The site on this archaeal PUA domain protein posed a problem of mixed chemistry. Lysine and arginine lay among exposed phenylalanines, a methionine and stretches of open backbone, so an antibody Fv had to accommodate charge, nonpolar surface and hydrogen bonding in one patch.

Target sequence: MRVVVADEAVPFVRDGRSAFAKHVVAVDDAIRPFDEVLIVDRFDNLIGTGKALLSACEITSFMRGVAVDVRSGTGGN

Starting Fv: VH: QVQLVESGGGVVQPGRSLRLSCAASGFTISLYDMHWVRQTPDRGLEWVAIINDFSGKIFYADSVKGRFTISRDNYKNTLYLQMNSLRAEDTAVYFCARGPDINSDYYPMGYWGQGTLVTVSS VL: DIQMTQSPSTLSASVGDRVTITCRASQSIGNDLAWYQQKPGKAPKLLIYKASTLQTGVPSRFSGSGSGTEFTLTISGLQPDDFVTYYCLQDNNGLTFGQGTKVEIK

Predicted structure:
Amino acid sequence: MRVVVADEAVPFVRDGRSAFAKHVVAVDDAIRPFDEVLIVDRFDNLIGTGKALLSACEITSFMRGVAVDVRSGTGGN
Amino acid sequence: QVQLVESGGGVVQPGRSLRLSCAASGFTISLYDMHWVRQTPDRGLEWVAIINDFSGKIFYADSVKGRFTISRDNYKNTLYLQMNSLRAEDTAVYFCARGPDINSDYYPMGYWGQGTLVTVSS
Amino acid sequence: DIQMTQSPSTLSASVGDRVTITCRASQSIGNDLAWYQQKPGKAPKLLIYKASTLQTGVPSRFSGSGSGTEFTLTISGLQPDDFVTYYCLQDNNGLTFGQGTKVEIK
Repeated sequence: MRVVVADEAVPFVRDGRSAFAKHVVAVDDAIRPFDEVLIVDRFDNLIGTGKALLSACEITSFMRGVAVDVRSGTGGN
Repeated sequence: QVQLVESGGGVVQPGRSLRLSCAASGFTISLYDMHWVRQTPDRGLEWVAIINDFSGKIFYADSVKGRFTISRDNYKNTLYLQMNSLRAEDTAVYFCARGPDINSDYYPMGYWGQGTLVTVSS
Repeated sequence: DIQMTQSPSTLSASVGDRVTITCRASQSIGNDLAWYQQKPGKAPKLLIYKASTLQTGVPSRFSGSGSGTEFTLTISGLQPDDFVTYYCLQDNNGLTFGQGTKVEIK
């Protein structure tokens, strides 16, 4: 399951920093809290992996909050 | 220094439109969440709208959905509020305010403009 | 919608007094509460965020406490410039201000 972040957030996620809901531009509808997710850029390149902290609906409707607790960024490891 | 200057307020009749501007200096507007907040003597402070930093995600208060549009021009470093179908209850001082940057999700609006008065009356 | 109920609406006090202003949320907001000060004719000024964190440059006589649904702003040793209006703001889900508390000189 995928979470797509805005281009400007990509470097932070690659460094292993968590993805904020406000920077998520697309998300698979089936995501539930604590699901393992892939974090990708708008070109579907993998930039990190982690655990969703919000459901897909919450990620799209919240003005704030951590969407994904990033376990590993592609630039950090 | 961080500075926000609102303009475009005035007196208009119900049903008409106004566009408010907020000129930002001392920072790049697209790096921060930006808000409009309005105030009346009898109802106090009411949040109106937000546009998120780089993502540009937009949210409105229920009282203005479908009538107001927040936007920004990153070249001019300016925030806008297009207000259509104005009603008497939209009469207020309108402030723009700067929220958190891309690296922060921790605190609300820390910097505010001086406000611009909008009066909607027949 | 999360409603914020602020009390009292008006508070009379003297310079040097210790005063407490309360906000109650209609549902739990964790610690997602801020306090603002507003002088007449000026924009609001952020005092406290996350219920108890003092904003940079704000005097230590201001303090905040609480979590969940009940929050307080305490001003210890009121100064002349403190006789103004105070608002709480929740930012847990949407943004909702309390209706304000005016602190007046007795």

All structures were generated by a model, and effects on binding were predicted from them rather than measured. Numbering is sequential along each chain. Antibody residues are marked heavy or light, and all others belong to the target. Each variant was made from the best design so far, called the parent.

## Variant 1: heavy 102

Benchmarked against the parent, I to D at heavy position 102 ranked about equally for predicted binding. In CDR-H3, isoleucine had rested against F12 and H23, while aspartate reached only F12. The H23 contact therefore seemed dispensable. The parent was kept.

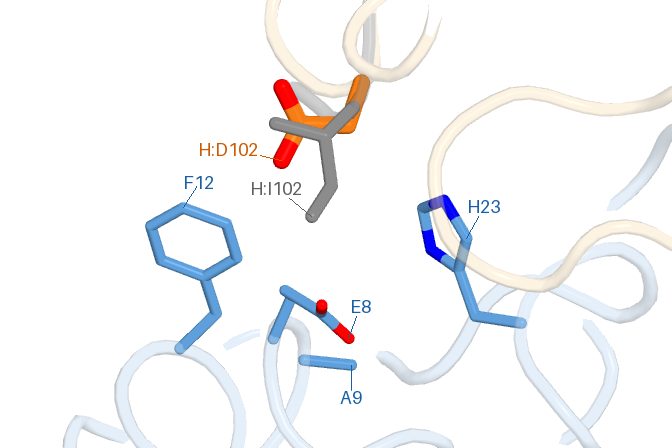
Heavy I102D near target F12 and H23, with the old side chain gray, the new one orange and target residues blue. Here and below, any dashes link polar atoms that lie close in one sampled model; the discussion ignores those that don't recur across predictions.

## Variant 2: heavy 53, 99 and 105

For D to S at heavy position 53, G to N at 99 and D to N at 105, the model expected binding to rise greatly. Heavy S53, in CDR-H2, gave up a salt bridge to K22 but still hydrogen-bonded to H23. In CDR-H3, heavy N99 grazed K22, and heavy N105 retained contact with F20 and a backbone hydrogen bond to R64. Heavy F54 gained A9 and F12, and heavy Y107 met K22.

Removing two carboxylates may have lowered the cost of shedding water, though no single substitution could be credited. This became the parent.

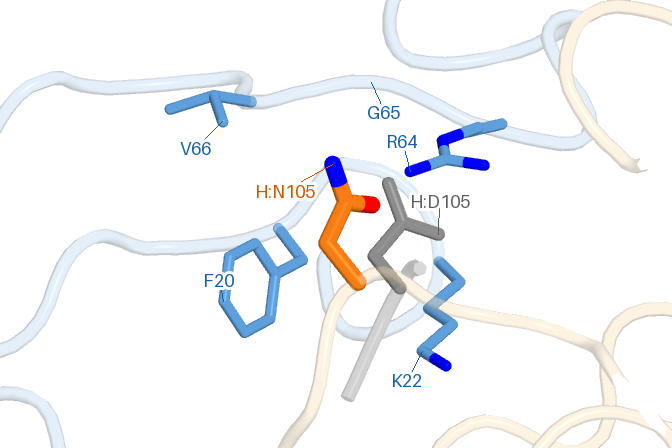
Heavy D105N with target F20, K22, R64, G65 and V66.

## Variant 3: heavy 52

There was reason to expect that N to T at heavy position 52 made binding stronger. Both residues lay against K22 from CDR-H2, so the contacts did not explain the gain. Threonine's methyl group may have suited the lysine's hydrocarbon stem. The substitution was carried forward.

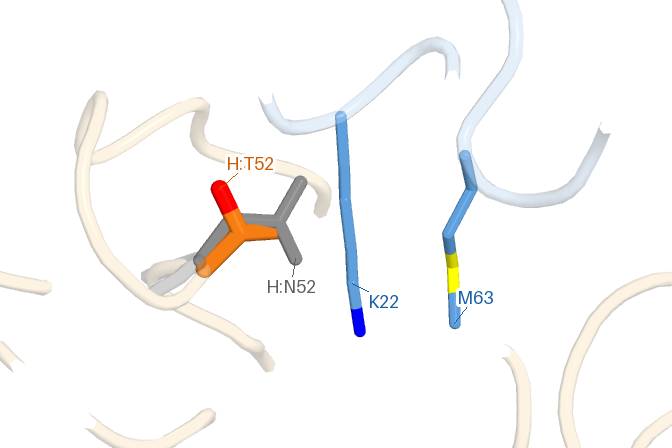
Heavy N52T with target K22 and M63.

## Variant 4: light 91

With D to E at light position 91, the predicted outcome was a decline in binding. The CDR-L3 aspartate had held R64 through a salt bridge and a backbone hydrogen bond, whereas glutamate only brushed it. The charge was the same, but the longer side chain apparently fitted poorly. The parent stood.

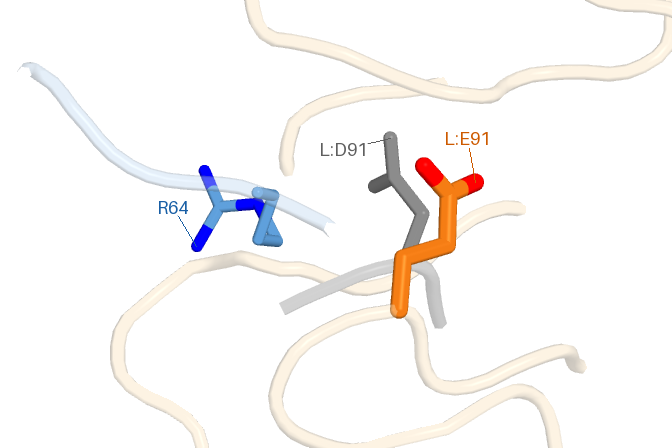
Light D91E beside target R64.

## Variant 5: heavy 53, 59 and 105

With S to N at heavy position 53, F to Y at 59 and N to S at 105, modelled affinity probably sank below the parent's. Positions 53 and 105 kept their contacts. Heavy Y59, in CDR-H2, gained a hydrogen bond to the F62 backbone but left S61. Elsewhere, heavy F54 lost F12 and heavy L31 lost E8, while heavy N103 reached F20. The cause could not be isolated, and the set was dropped.

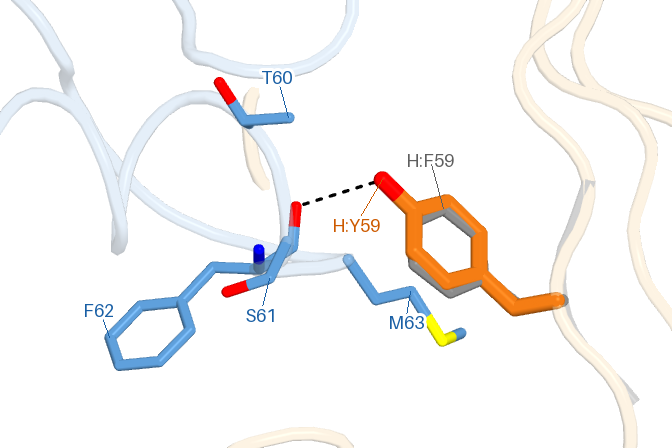
Heavy F59Y with target T60, S61, F62 and M63.

## Variant 6: heavy 104

S to G at heavy position 104 ranked far below the parent for predicted binding. Serine's backbone hydrogen bond to K22 vanished, leaving glycine faintly in contact with F20. Neighbouring heavy N105 lost both F20 and its bond to R64, although heavy Y106 now met R64. Glycine's flexibility plausibly unsettled the CDR-H3 shape that positioned these backbone groups. Serine was retained.

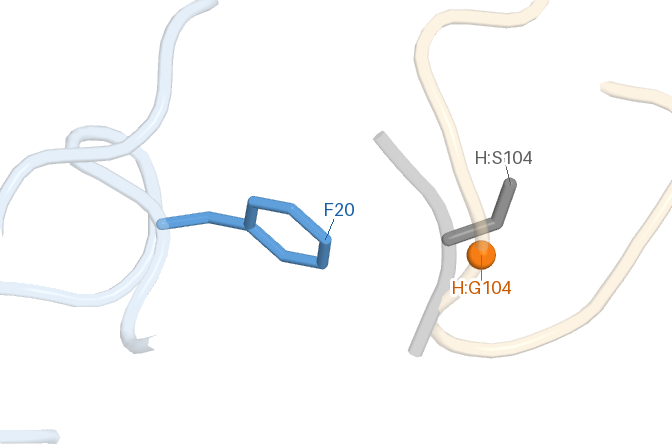
Heavy S104G beside target F20.

## Variant 7: heavy 50 and 104, light 91

For I to N at heavy position 50, S to E at heavy 104 and D to M at light 91, the model expected binding to fall. In CDR-H2, asparagine largely lost isoleucine's nonpolar contact with M63. Light M91 kept the backbone bond to R64 but could form no salt bridge. Heavy E104 preserved the backbone bond to K22, suggesting that this bond did not require serine itself. Any of the three could have contributed, and none was kept.

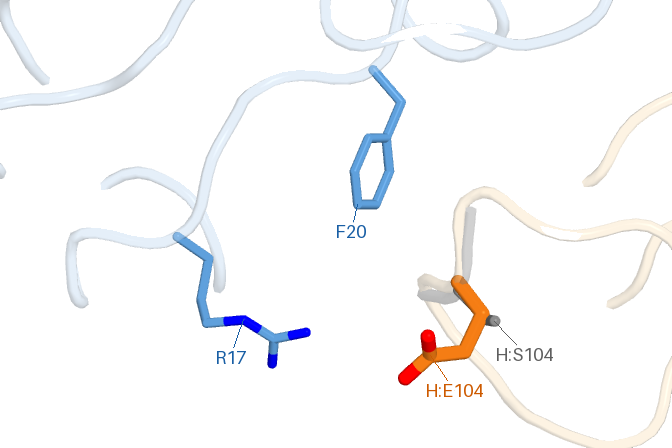
Heavy S104E with target R17 and F20.

## Variant 8: heavy 33, 59 and 105

Together, D to E at heavy position 33, F to Y at 59 and N to V at 105 were expected to make binding much weaker. The model could not place this variant reliably, so its contacts were unknown. The substitutions altered CDR-H1's salt-bridge partner for K22, the ring against S61 through M63, and the residue beside F20 and R64. The parent remained.

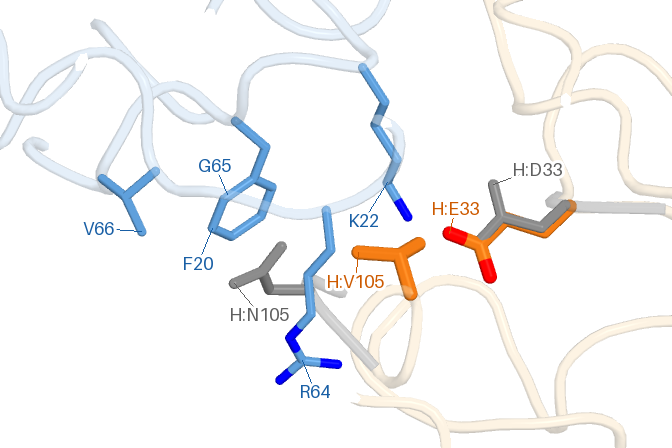
Heavy N105V and D33E, laid onto the parent's pose, with target F20, K22, R64 and G65.

## Variant 9: heavy 33 and 59, light 95

The substitutions were D to R at heavy position 33, F to G at heavy 59 and L to M at light 95, and the predicted outcome was a steep decline. No dependable binding geometry emerged. Arginine could have repelled K22, glycine removed the ring covering S61 through M63, and methionine replaced a CDR-L3 leucine that touched M63. Their effects were inseparable, and all were discarded.

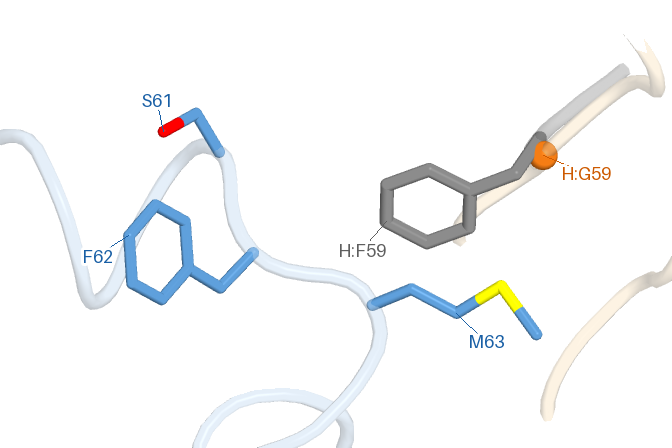
Heavy F59G, laid onto the parent's pose, with target S61, F62 and M63.

## Variant 10: heavy 55

With S to N at heavy position 55, computed affinity probably stayed level with the parent's. This CDR-H2 asparagine kept serine's H23 contact and hydrogen bond to the K22 backbone, and added A6 and V25. However, heavy L31 lost E8 and heavy F54 lost F12, perhaps cancelling the gain. The parent was unchanged.

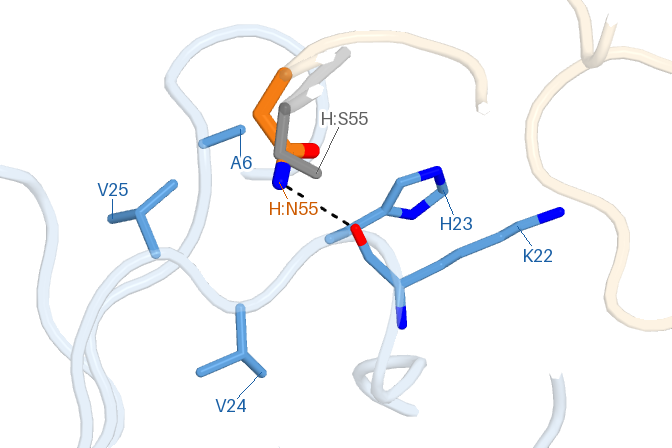
Heavy S55N with target A6, K22, H23 and V25.

## Variant 11: heavy 54

Set against the parent, F to P at heavy position 54 ranked far lower for predicted binding. The phenylalanine had nestled among E8, A9, F12 and H23, and with proline the complex could not be modelled with confidence. Proline both removed the ring and constrained the CDR-H2 backbone, and either might have mattered. It was not adopted.

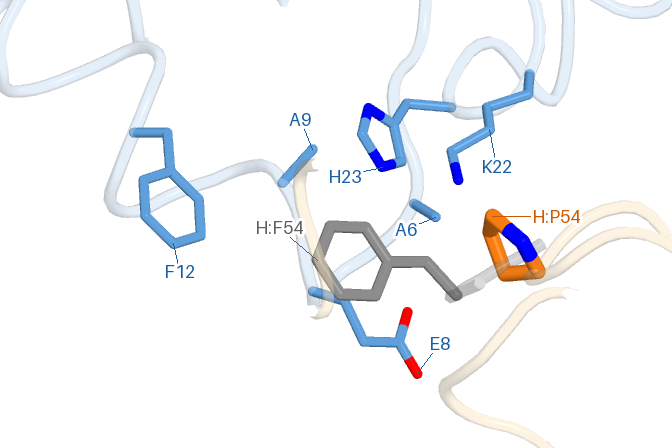
Heavy F54P with target E8, A9, F12 and H23.

## Variant 12: heavy 103

For N to D at heavy position 103, the model expected binding to fall sharply. This CDR-H3 residue exchanged its contact with F12 for a salt bridge to R17, and heavy L31 lost E8. The ion pair perhaps failed to repay the lost packing and the cost of dehydrating a charge near aromatic surface. Asparagine stayed.

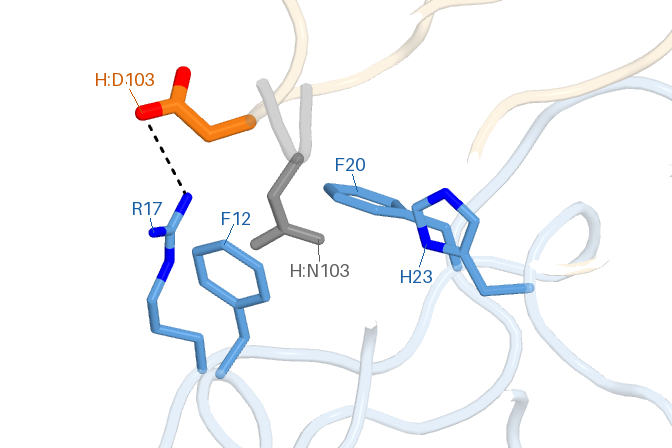
Heavy N103D with target F12, R17, F20 and H23.

## Variant 13: heavy 107

Y to F at heavy position 107 was expected to make binding stronger. The CDR-H3 ring still lay against K22, M63 and R64, but the hydrogen bond to the M63 backbone was gone, as was the M63 contact of framework residue heavy W47. A partly buried hydroxyl can cost more in lost hydration than its bond returns, which may have applied here. This became the parent.

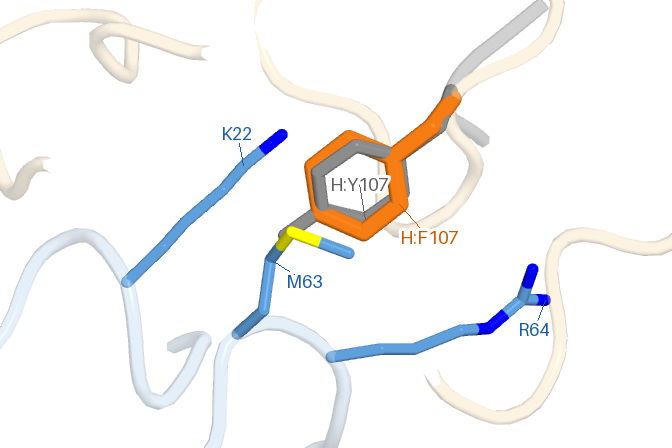
Heavy Y107F with target K22, M63 and R64.

## Variant 14: heavy 54, 57 and 105

Combining F to I at heavy position 54, K to G at 57 and N to Q at 105 gave a large predicted decline, with no trustworthy placement on the target. The variant lacked the ring beside F12 and the CDR-H2 lysine that had hydrogen-bonded to the backbone of A21, V24 and I59. It also lengthened the amide beside G65. No one change could be blamed, and the parent was kept.

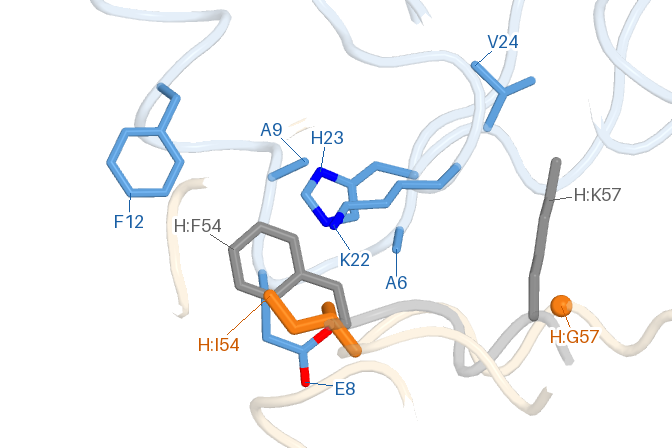
Heavy F54I and K57G with target E8, A9, F12, K22, H23 and V24.

## Variant 15: heavy 54

With F to L at heavy position 54, modelled affinity probably sank far below the parent's, and the binding geometry was uncertain. Leucine preserved hydrophobicity without proline's backbone constraint, yet it too fared badly. The patch formed by E8, A9, F12 and H23 thus seemed to need a broad, flat ring. Phenylalanine was retained.

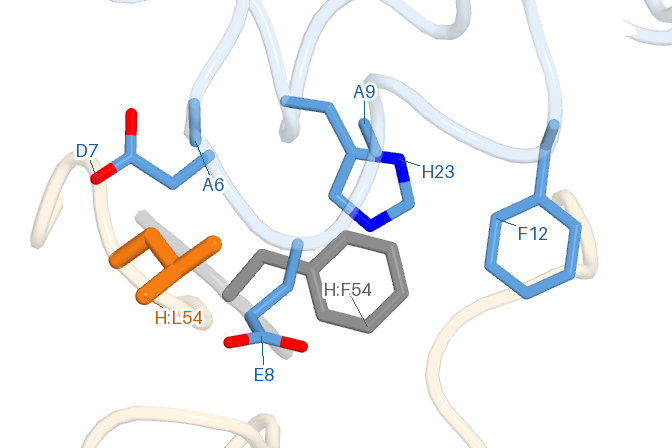
Heavy F54L with target E8, A9, F12 and H23.

## Variant 16: light 32

Benchmarked against the parent, D to T at light position 32 ranked higher for predicted binding. In CDR-L1, threonine stayed against R64 without aspartate's salt bridge. Light D91 also lost its salt bridge and backbone bond to R64, while heavy N103 gained F20.

Exposed ion pairs often contribute little, and a neutral neighbour may have suited R64 better. This also suggested that the earlier declines with light 91 substitutions reflected more than a lost salt bridge. Threonine was carried forward.

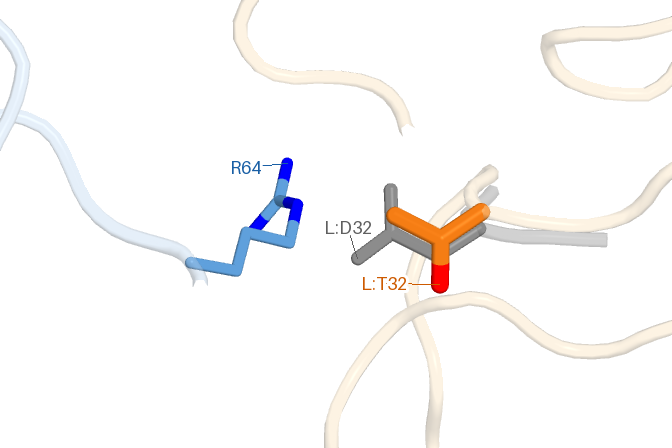
Light D32T beside target R64.

## Variant 17: heavy 53

For S to T at heavy position 53, the model expected binding to fall steeply. Threonine touched H23 but lacked serine's hydrogen bond to it. Heavy K57 also lost its bond to the V24 backbone, and heavy N103 left F20. The added methyl group may have misdirected the hydroxyl and shifted CDR-H2. Serine stayed.

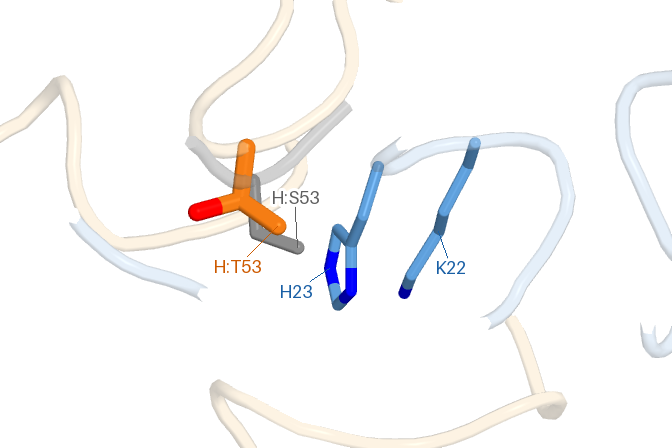
Heavy S53T with target K22 and H23.

## Variant 18: heavy 33, 53 and 54

D to S at heavy position 33, S to F at 53 and F to T at 54 were together expected to make binding much weaker. The model found no convincing arrangement for the complex. The variant had given up the acid facing K22, the hydroxyl bonding to H23 and the ring at position 54, though their separate effects were unknown. The parent stood.

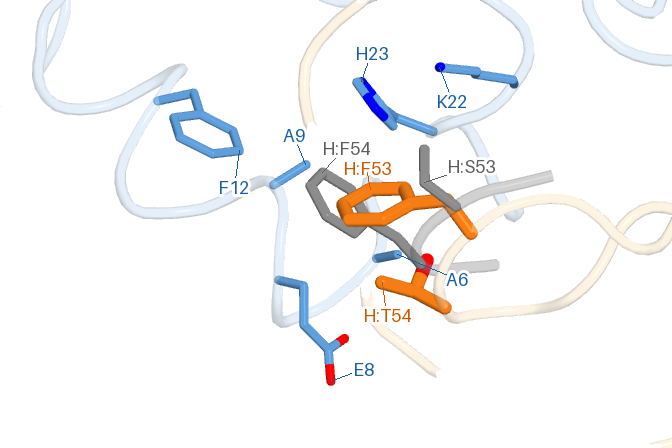
Heavy F54T and S53F with target E8, A9, F12, K22 and H23.

## What the target favored

The best design was variant 16, which carried heavy N52T, D53S, G99N, D105N and Y107F with light D32T. Its interface was modelled confidently, and its predicted binding far exceeded that of the starting Fv.

Final Fv: VH: QVQLVESGGGVVQPGRSLRLSCAASGFTISLYDMHWVRQTPDRGLEWVAIITSFSGKIFYADSVKGRFTISRDNYKNTLYLQMNSLRAEDTAVYFCARNPDINSNYFPMGYWGQGTLVTVSS VL: DIQMTQSPSTLSASVGDRVTITCRASQSIGNTLAWYQQKPGKAPKLLIYKASTLQTGVPSRFSGSGSGTEFTLTISGLQPDDFVTYYCLQDNNGLTFGQGTKVEIK

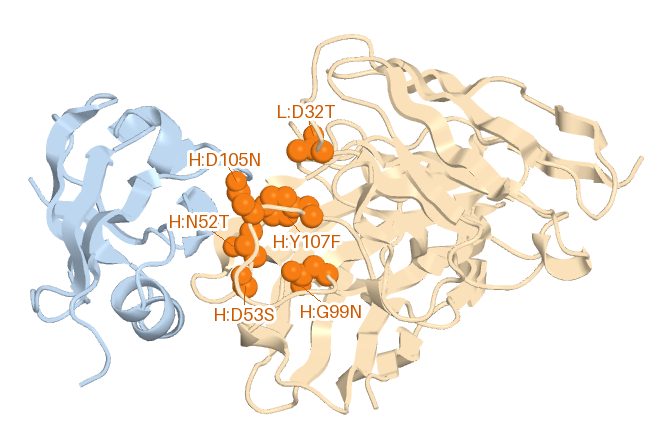
The final complex, with the target pale blue, the Fv pale orange and side chains that differ from the start as orange spheres.

The predictions favored phenylalanine at heavy 54, against E8, A9, F12 and H23, and at heavy 107, against K22, M63 and R64. Heavy I50, heavy F59 and light L95 completed a nonpolar cover over M63. Small or neutral polar residues suited the rest: threonine at heavy 52 and light 32, serine at heavy 53 for H23, and asparagine at heavy 103 beside F12 and F20. Heavy S104 and N105 supplied backbone bonds to K22 and R64. Heavy D33 paired with K22 and heavy K57 bound the target backbone, although neither was tested alone. Heavy 55 and 102 tolerated the substitutions tried.

The predictions disfavored removing the ring at heavy 54, branching at heavy 53, glycine at heavy 104, glutamate at light 91 and aspartate at heavy 103. Despite the site's basic residues, they generally rewarded close fit and backbone hydrogen bonding over additional salt bridges.